# Side-chain replacements in a minibinder against an AlpA family phage regulatory protein

The target was a bacterial AlpA family phage regulatory protein.

Target sequence: MNETLVTNQLSGFLRLEQVLQLIPVSKATWWNGCRSGQFPKPYKLAPRVTAWKANDIRQWIERFDSTYPATEI

Starting binder sequence: SRANEFVIRIARDFVEAAERGQLVPLDRMPREEREIRGLIVGAFIRNLQRVLAHAPLSPATRAEAERNLRVLQRIYREIMRSLQ

Predicted structure:
């Protein structure tokens, strides 16, 4: 019952370009948010291959929609 | 606050990308991707509305956020129409 469109569309890993199509912020904003914890942290799948888990992106969208970023007290 | 500044910044970035023509046009997006964009834009709108309702903002920052909110709402309506 709680299956969402996001769950059905996001599987595996997403590279930066794919993430920015979903969350269209500047590259600088994206990387700064990853460093500060406001966006999901990346994984290094290989020395020069950085990606984000699709599930982490989905969870971020759901959390962001319901509250301010979790790091604000 | 840093959370409020984050919300304002991501809304600004989204609106800037849209106004520069950097977003994939809706008619070139599969339905499923348009639905995801709608979820994200809706979340940006709701968070920006909460910031505008509750945060102490300078007049300049408030005016910018209010402008960006109007643009996001127009984008949201366009997405929803494309899903009818």
């Amino acid at each position: 019952m709680n299956e969402t469109l996001v769950t059905n569309q996001l599987s595996g890993f997403l590279r930066l370009e794919q993430v920015l199509q979903l969350i269209p912020v500047s590259k600088a904003t994206w990387w700064n948010g990853c460093r500060s914890g406001q966006f999901p942290k990346p994984y290094k799948l290989a020395p020069r291959v950085t990606a984000w888990k699709a599930n982490d992106i989905r969870q971020w969208i759901e959390r962001f929609d319901s509250t301010y970023p979790a790091t604000e007290i | 606050s840093r959370a409020n500044e984050f919300v304002i910044r991501i809304a600004r970035d989204f609106v800037e990308a849209a106004e520069r023509g950097q977003l994939v046009p809706l008619d070139r997006m599969p339905r499923e991707e348009r639905e995801i964009r709608g979820l994200i834009v809706g979340a940006f709108i709701r968070n920006l509305q909460r910031v505008l309702a509750h945060a102490p903002l300078s007049p300049a920052t408030r005016a910018e956020a209010e402008r960006n909110l109007r643009v996001l709402q127009r984008i949201y309506r366009e997405i929803m129409r494309s899903l009818q």

All structures were computed rather than measured, as was every verdict on whether a replacement strengthened, weakened or maintained binding.

## Trial 1: p.Ile40Tyr

Ile40, in the binder's second helix, rested against target Leu22 and Ile61. Replacing it with tyrosine was expected to reduce affinity, so the starting sequence remained the working design. No reliable model of the complex emerged. The larger ring may have lacked room among the side chains then surrounding it.

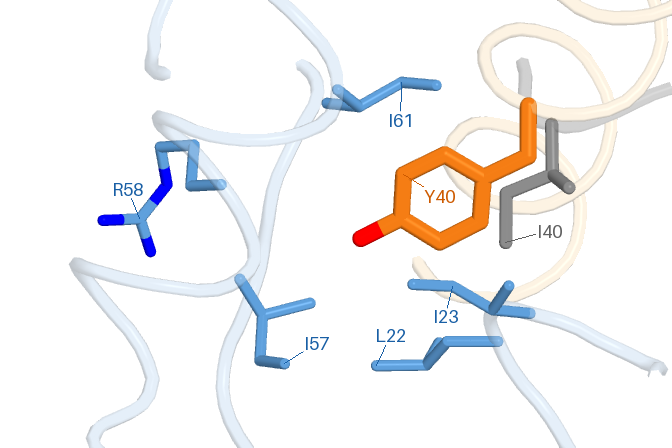
The p.Ile40Tyr site, with the old side chain gray, the new one orange, and target residues, including Leu22, Ile23 and Ile61, blue. Each close-up shows one of several predicted models, with close polar atoms joined by dashes; the text follows the consensus of the predictions, so the two can differ.

## Trial 2: p.Arg9Lys + p.Asp13Leu + p.Ile40Leu

In the binder's first helix, Arg9 touched target Thr29, while Asp13 touched Val25 and hydrogen-bonded to Ser26 and Thr29. Binder Ile40 met target Leu22 and Ile61. Reduced affinity was expected, and the combination was dropped. The binder could not be placed with confidence. Leucine cannot reproduce aspartate's side-chain hydrogen bonds, but no single replacement could be blamed.

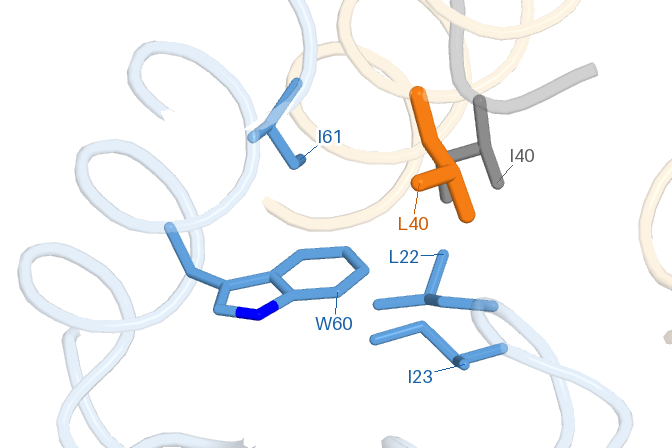
The p.Ile40Leu replacement beside target Leu22, Ile23, Trp60 and Ile61.

## Trial 3: p.Arg50Lys

Binder Arg50, in the second helix, lay against target Tyr68. Lysine left predicted affinity about the same and was not adopted. It touched target Tyr68 and Pro69, suggesting that either long, positively charged side chain could serve.

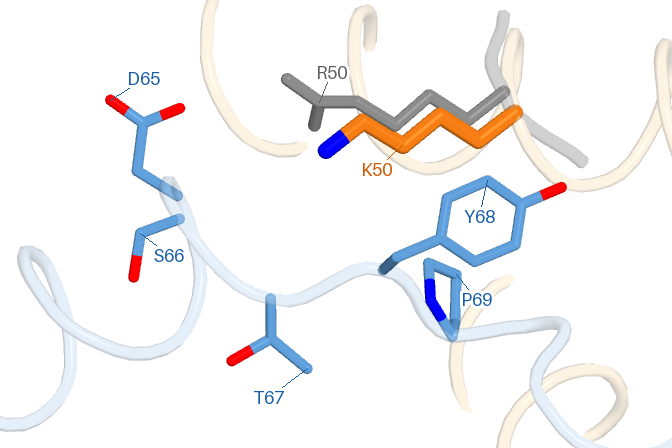
The p.Arg50Lys replacement near target Asp65, Tyr68 and Pro69.

## Trial 4: p.Phe14Ile

Phe14, in the binder's first helix, contacted target Pro24. Isoleucine was expected to preserve affinity, and the working design kept phenylalanine. Ile14 still reached the proline, but the binder shifted: among other changes, its Ile10 exchanged target Phe64 for Phe39, and its Asp13 lost a hydrogen bond to target Ser26. Gains and losses may have cancelled.

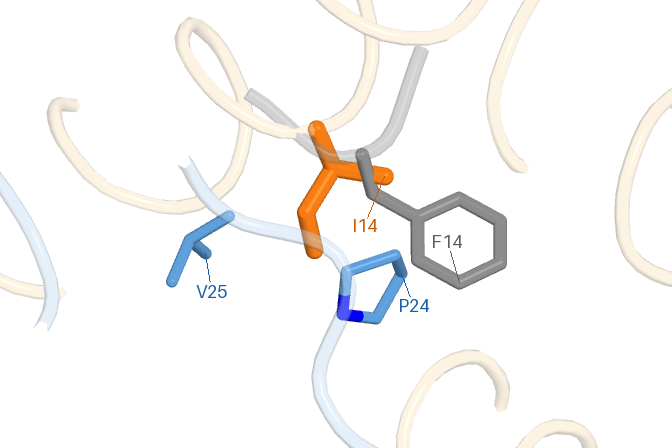
The p.Phe14Ile replacement with target Pro24 and Val25.

## Trial 5: p.Glu32Leu

Binder Glu32, in the second helix, leaned on target Gln9. Leucine was expected to enhance affinity and entered the working design. It kept that contact, while binder Val24 reached target Gln21, Ile36 reached target Leu10, and Arg37 hydrogen-bonded to the Gln21 backbone. An uncharged side chain perhaps let this region settle closer.

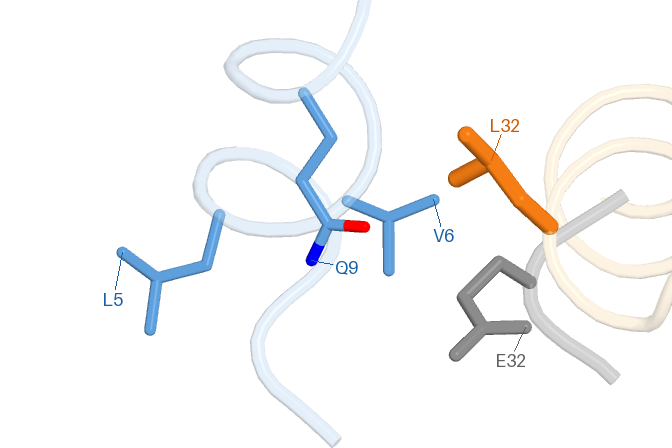
The p.Glu32Leu replacement near target Leu5, Val6 and Gln9.

## Trial 6: p.Phe44Leu

Phe44, in the binder's second helix, met target Phe64. With leucine there, predicted affinity rose, and the replacement was kept. Leu44 still touched Phe64, and binder Ile10 gained target Phe39, although binder Phe6 lost Phe64 and Arg50 lost a hydrogen bond to the target's Tyr68 backbone. A smaller hydrophobic group probably fitted more easily against the target's ring.

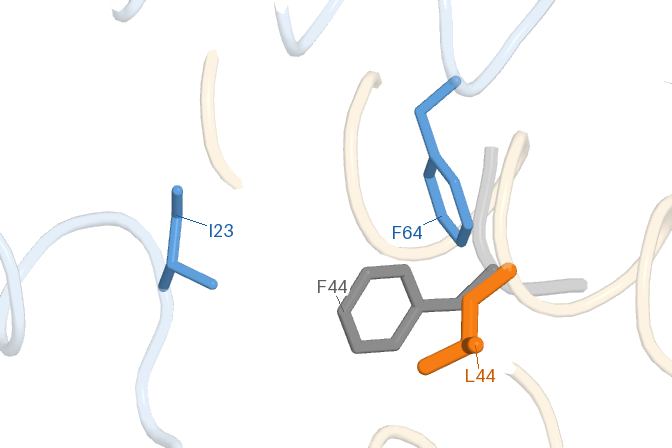
The p.Phe44Leu replacement beside target Ile23 and Phe64.

## Trial 7: p.Arg37Tyr

Binder Arg37, in the second helix, by then only grazed target Gln21. Tyrosine was expected to enhance affinity and was carried forward. It lay against target Leu22, plausibly covering that nonpolar side chain better than arginine could. Elsewhere, binder Arg50 gained target Ala70, and Leu32 lost target Val6.

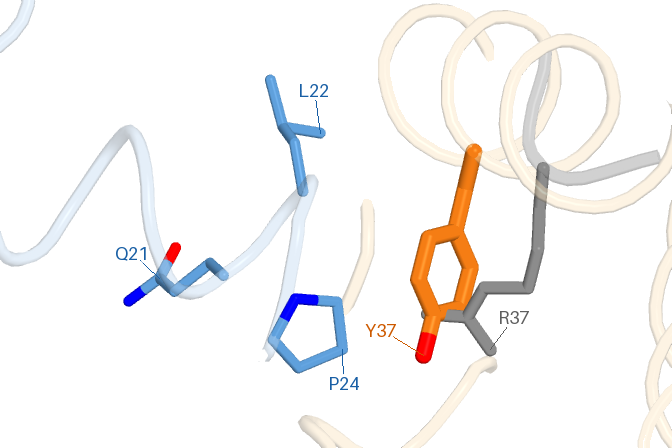
The p.Arg37Tyr replacement with target Gln21, Leu22 and Pro24.

## Trial 8: p.Arg2Thr

Arg2, early in the binder's first helix, made marginal contact with target Gln38. Threonine brought no appreciable change in expected affinity and was not retained. Its contact was equally faint, so the position probably contributed little.

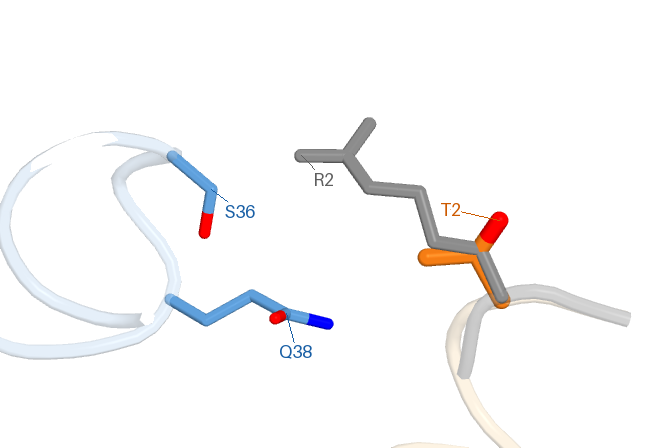
The p.Arg2Thr replacement near target Ser36 and Gln38.

## Trial 9: p.Ile10Tyr + p.Asn47Arg + p.His54Asn

Binder Ile10 sat against target Val25, Phe39 and Phe64. In the second helix, Asn47 touched Phe64 and hydrogen-bonded to its backbone, while His54 brushed target Thr71 and Glu72. The combination was expected to reduce affinity greatly and was discarded. No dependable complex was modelled. Crowding by tyrosine or loss of the asparagine's hydrogen bond could have been responsible, but the effects were not separated.

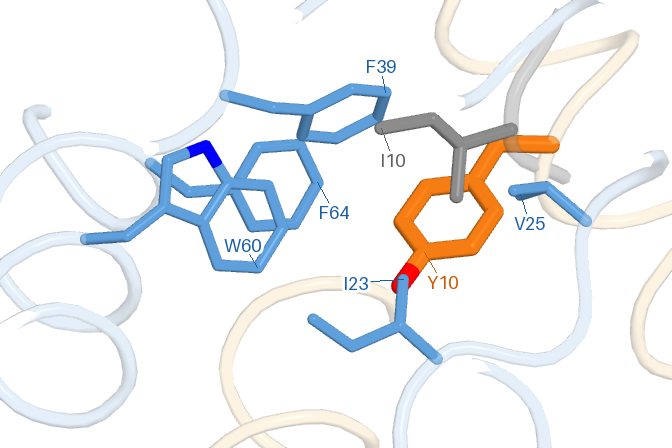
The p.Ile10Tyr replacement among target Val25, Phe39, Trp60 and Phe64.

## Trial 10: p.Phe6Trp + p.Glu33Val + p.His54Gly

Phe6, in the binder's first helix, contacted target Gln38, Phe39 and Trp60. In the second, Glu33 skimmed target Leu22, and His54 skimmed target Thr71 and Glu72. Predicted affinity fell, leaving the working design unchanged. Trp6 gained target Gly33 but lost Trp60, Val33 remained marginal, and Gly54 made no lasting contact. The larger ring may have fitted poorly, or glycine may have loosened the helix.

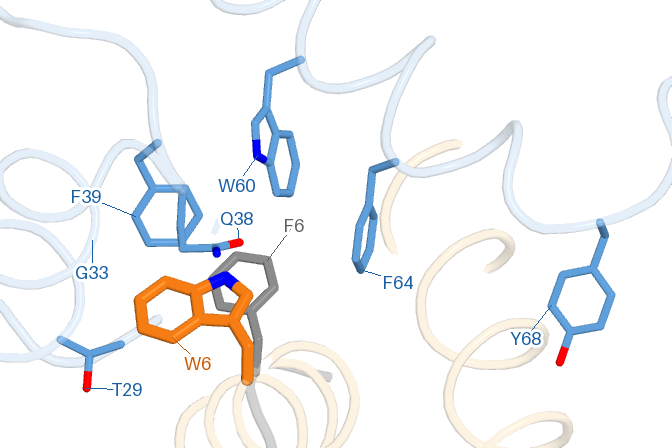
The p.Phe6Trp replacement among target Gly33, Gln38, Phe39 and Trp60.

## Trial 11: p.Ala3Ile + p.Asp13Met + p.Ile36Tyr

In the binder's first helix, Ala3 touched target Tyr68, while Asp13 touched target Val25 and hydrogen-bonded to Ser26 and Thr29. Ile36, in the second, met target Leu10 and Leu22. A large reduction in affinity was expected, and none of the replacements was kept. The binding geometry was uncertain, leaving added bulk and lost hydrogen bonds as possible causes.

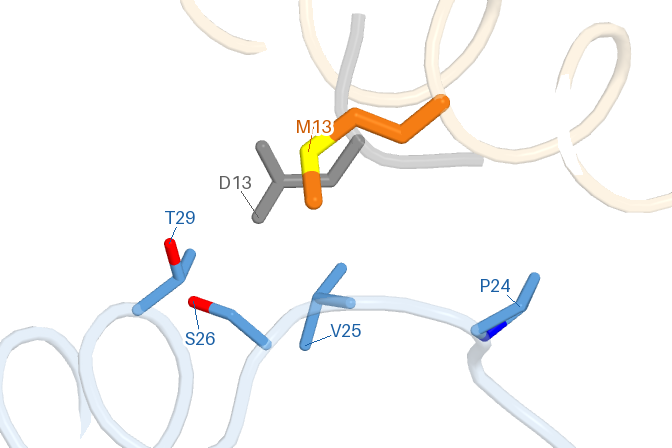
The p.Asp13Met replacement near target Val25, Ser26 and Thr29.

## Trial 12: p.Glu35Tyr

Binder Glu35, in the second helix, rested on target Val6. Tyrosine was expected to reduce affinity and was set aside. It found no stable partner, and binder Leu39 lost target Glu3 and Val6. The ring possibly disturbed packing against the target's N-terminal segment.

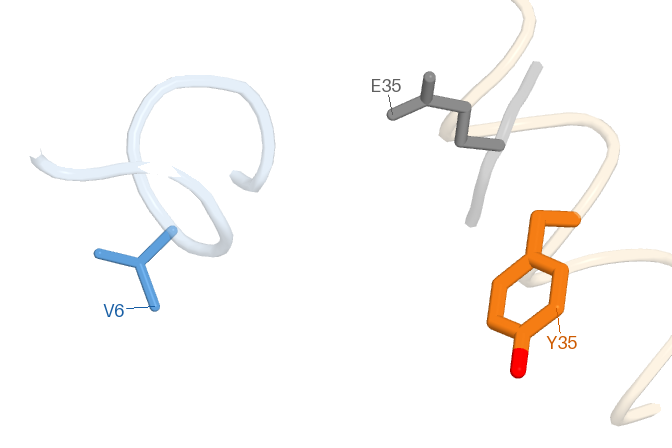
The p.Glu35Tyr replacement with target Val6.

## Trial 13: p.Ile10Leu + p.Leu32Glu + p.Ile40Tyr

Binder Ile10 touched target Val25, Phe39 and Phe64; Leu32 touched target Gln9; and Ile40 touched target Leu22, Ile23 and Ile61. Together the replacements were expected to enhance affinity, and all entered the working design, restoring Glu32.

Tyr40 nestled against target Ile23, Trp60, Ile61 and Phe64, Leu10 kept only Phe64, and Glu32 scarcely reached Gln9. Binder Val7 gained target Phe64, Met29 gained target Leu22, and Glu33 hydrogen-bonded to target Gln18, while binder Arg9 and Asp13 lost contacts. Because tyrosine alone had lowered predicted affinity in trial 1, its fit apparently depended on its surroundings. Leu10 or the previously adopted Leu44 may have made room.

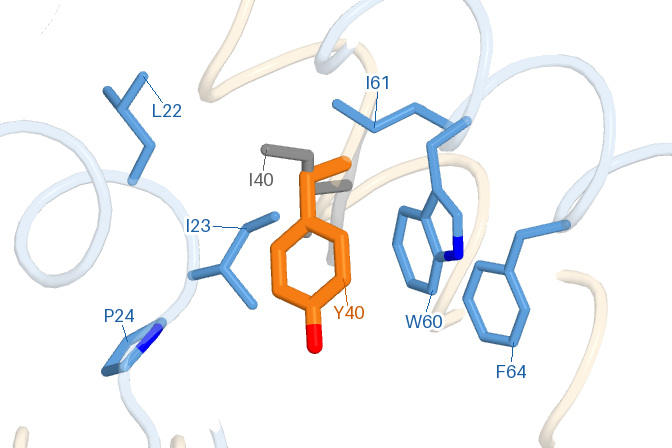
The p.Ile40Tyr replacement among target Ile23, Trp60, Ile61 and Phe64.

## Trial 14: p.Val24Leu

Val24, in a binder loop, contacted target Gln21. Expected affinity held roughly steady with leucine, so valine stayed. The longer side chain met the same partner, and its extra carbon apparently added little.

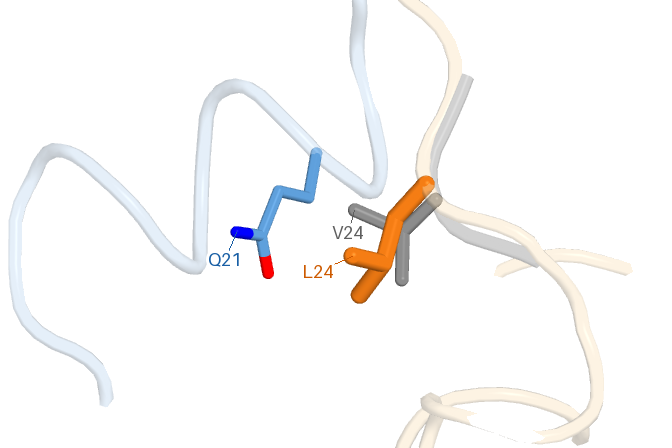
The p.Val24Leu replacement beside target Gln21.

## Trial 15: p.Tyr40Met

Binder Tyr40 lay among target Ile23, Trp60, Ile61 and Phe64. Methionine was expected to reduce affinity sharply, and tyrosine was retained. Met40 reached the same residues, but binder Leu23 lost target Pro24 and Met29 lost target Leu22. A slender, flexible chain probably filled this hydrophobic site less completely than a rigid ring.

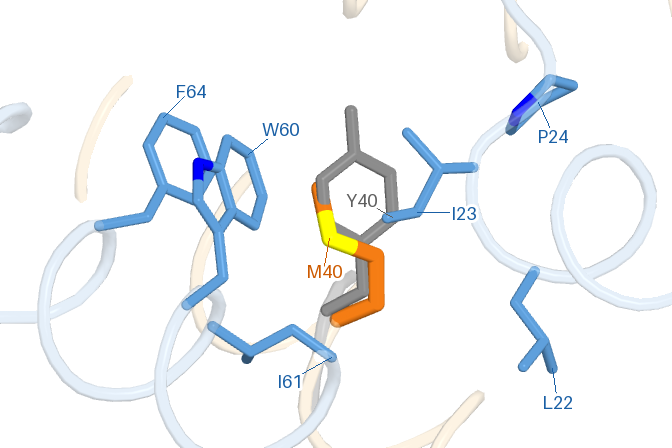
The p.Tyr40Met replacement among target Ile23, Trp60, Ile61 and Phe64.

## Trial 16: p.Ala3Lys

Binder Ala3 touched target Tyr68 and Pro69. Lysine was predicted to be about neutral for affinity and was not adopted. It lost Pro69 but kept Tyr68, adding a backbone hydrogen bond to it, while binder His54 gained target Ala70. These peripheral exchanges may have balanced out.

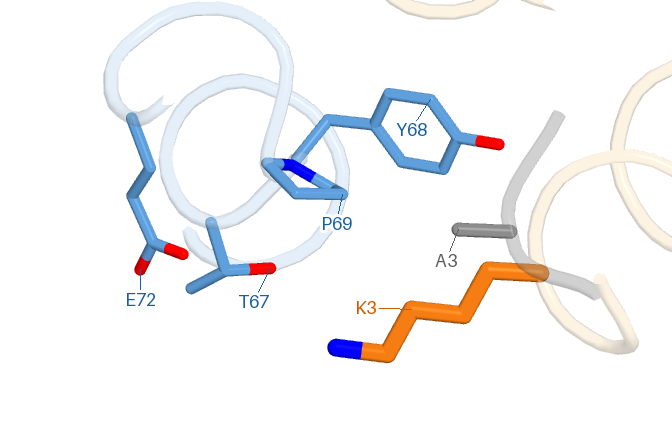
The p.Ala3Lys replacement near target Tyr68, Pro69 and Glu72.

## Trial 17: p.Asn4Met

Asn4, in the binder's first helix, hardly reached target Pro69. Methionine was expected to leave affinity essentially unchanged, and the working design stood. Met4 had no persistent target contact, consistent with a position outside the main interface.

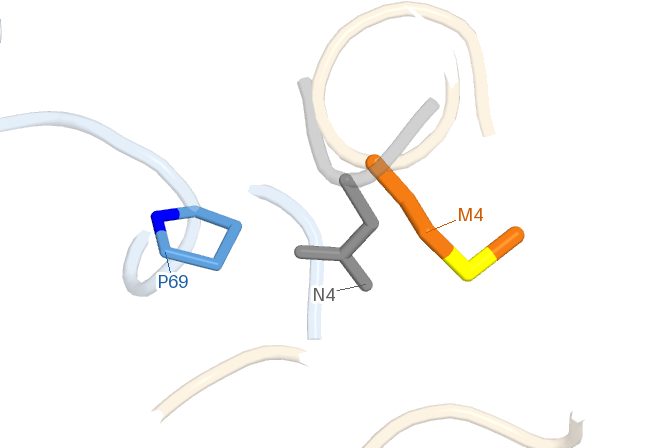
The p.Asn4Met replacement with target Pro69.

## Trial 18: p.Ala17Trp

Binder Ala17, in the first helix, lightly touched target Pro24. Tryptophan was expected to reduce affinity, so alanine remained. Trp17 contacted target Pro24 and Val25, and binder Tyr40 also gained Pro24. These added contacts did not explain the decline.

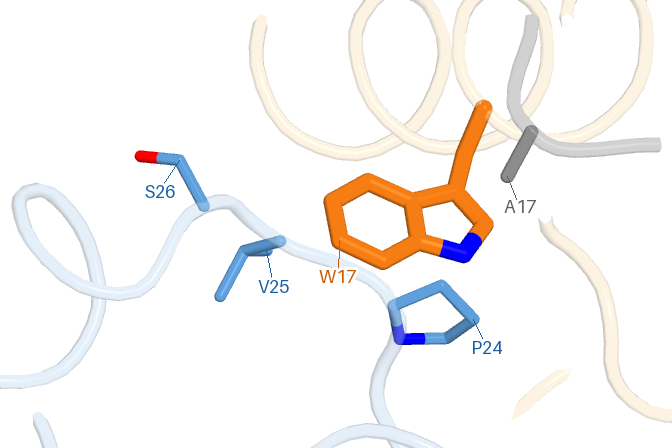
The p.Ala17Trp replacement near target Pro24, Val25 and Ser26.

## The resulting design: p.Ile10Leu + p.Arg37Tyr + p.Ile40Tyr + p.Phe44Leu

The working design from trial 13 was the best overall, with predicted affinity far above that of the start.

Final binder sequence: SRANEFVIRLARDFVEAAERGQLVPLDRMPREEREIYGLYVGALIRNLQRVLAHAPLSPATRAEAERNLRVLQRIYREIMRSLQ

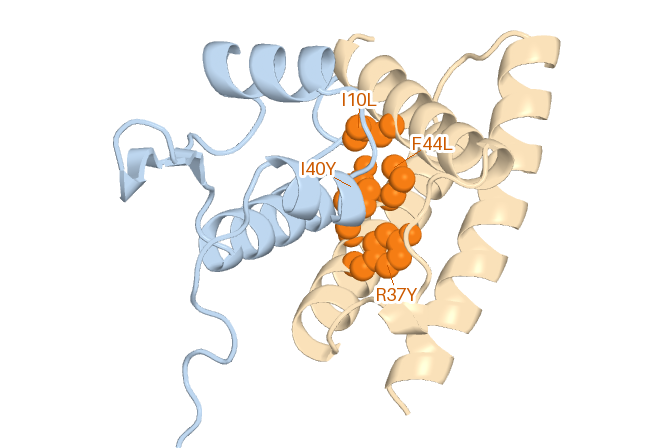
The whole final complex, with the target pale blue, the binder pale orange, and side chains differing from the start as orange spheres.

## What the predictions favored

The predictions favored closely fitted hydrophobic packing around target Ile23, Trp60, Ile61 and Phe64. Binder position 40 did best with tyrosine, though only in the later setting that included Leu10 and Leu44. Both leucines met target Phe64, as did binder Val7 and Ala43. Aromatic binder residues flanked this core: Phe6 lay against target Phe39 and Trp60, and Tyr37 joined Met29 and Ile36 over target Leu22.

Polar binder residues completed the modelled interface, although none of these was tested alone. Arg46 formed a salt bridge with target Asp65, Glu33 hydrogen-bonded to target Gln18, and Asn47 and Arg50 hydrogen-bonded to the target backbone.

The predictions disfavored methionine at binder position 40, tryptophan at 17 and tyrosine at 35. Combinations that put larger rings at 6, 10 or 36, or nonpolar residues at 13, also fared poorly, with individual responsibility unresolved. The single replacements at 2, 3, 4, 14, 24 and 50 made little difference. How well neighboring side chains fitted together appeared to matter more than added bulk.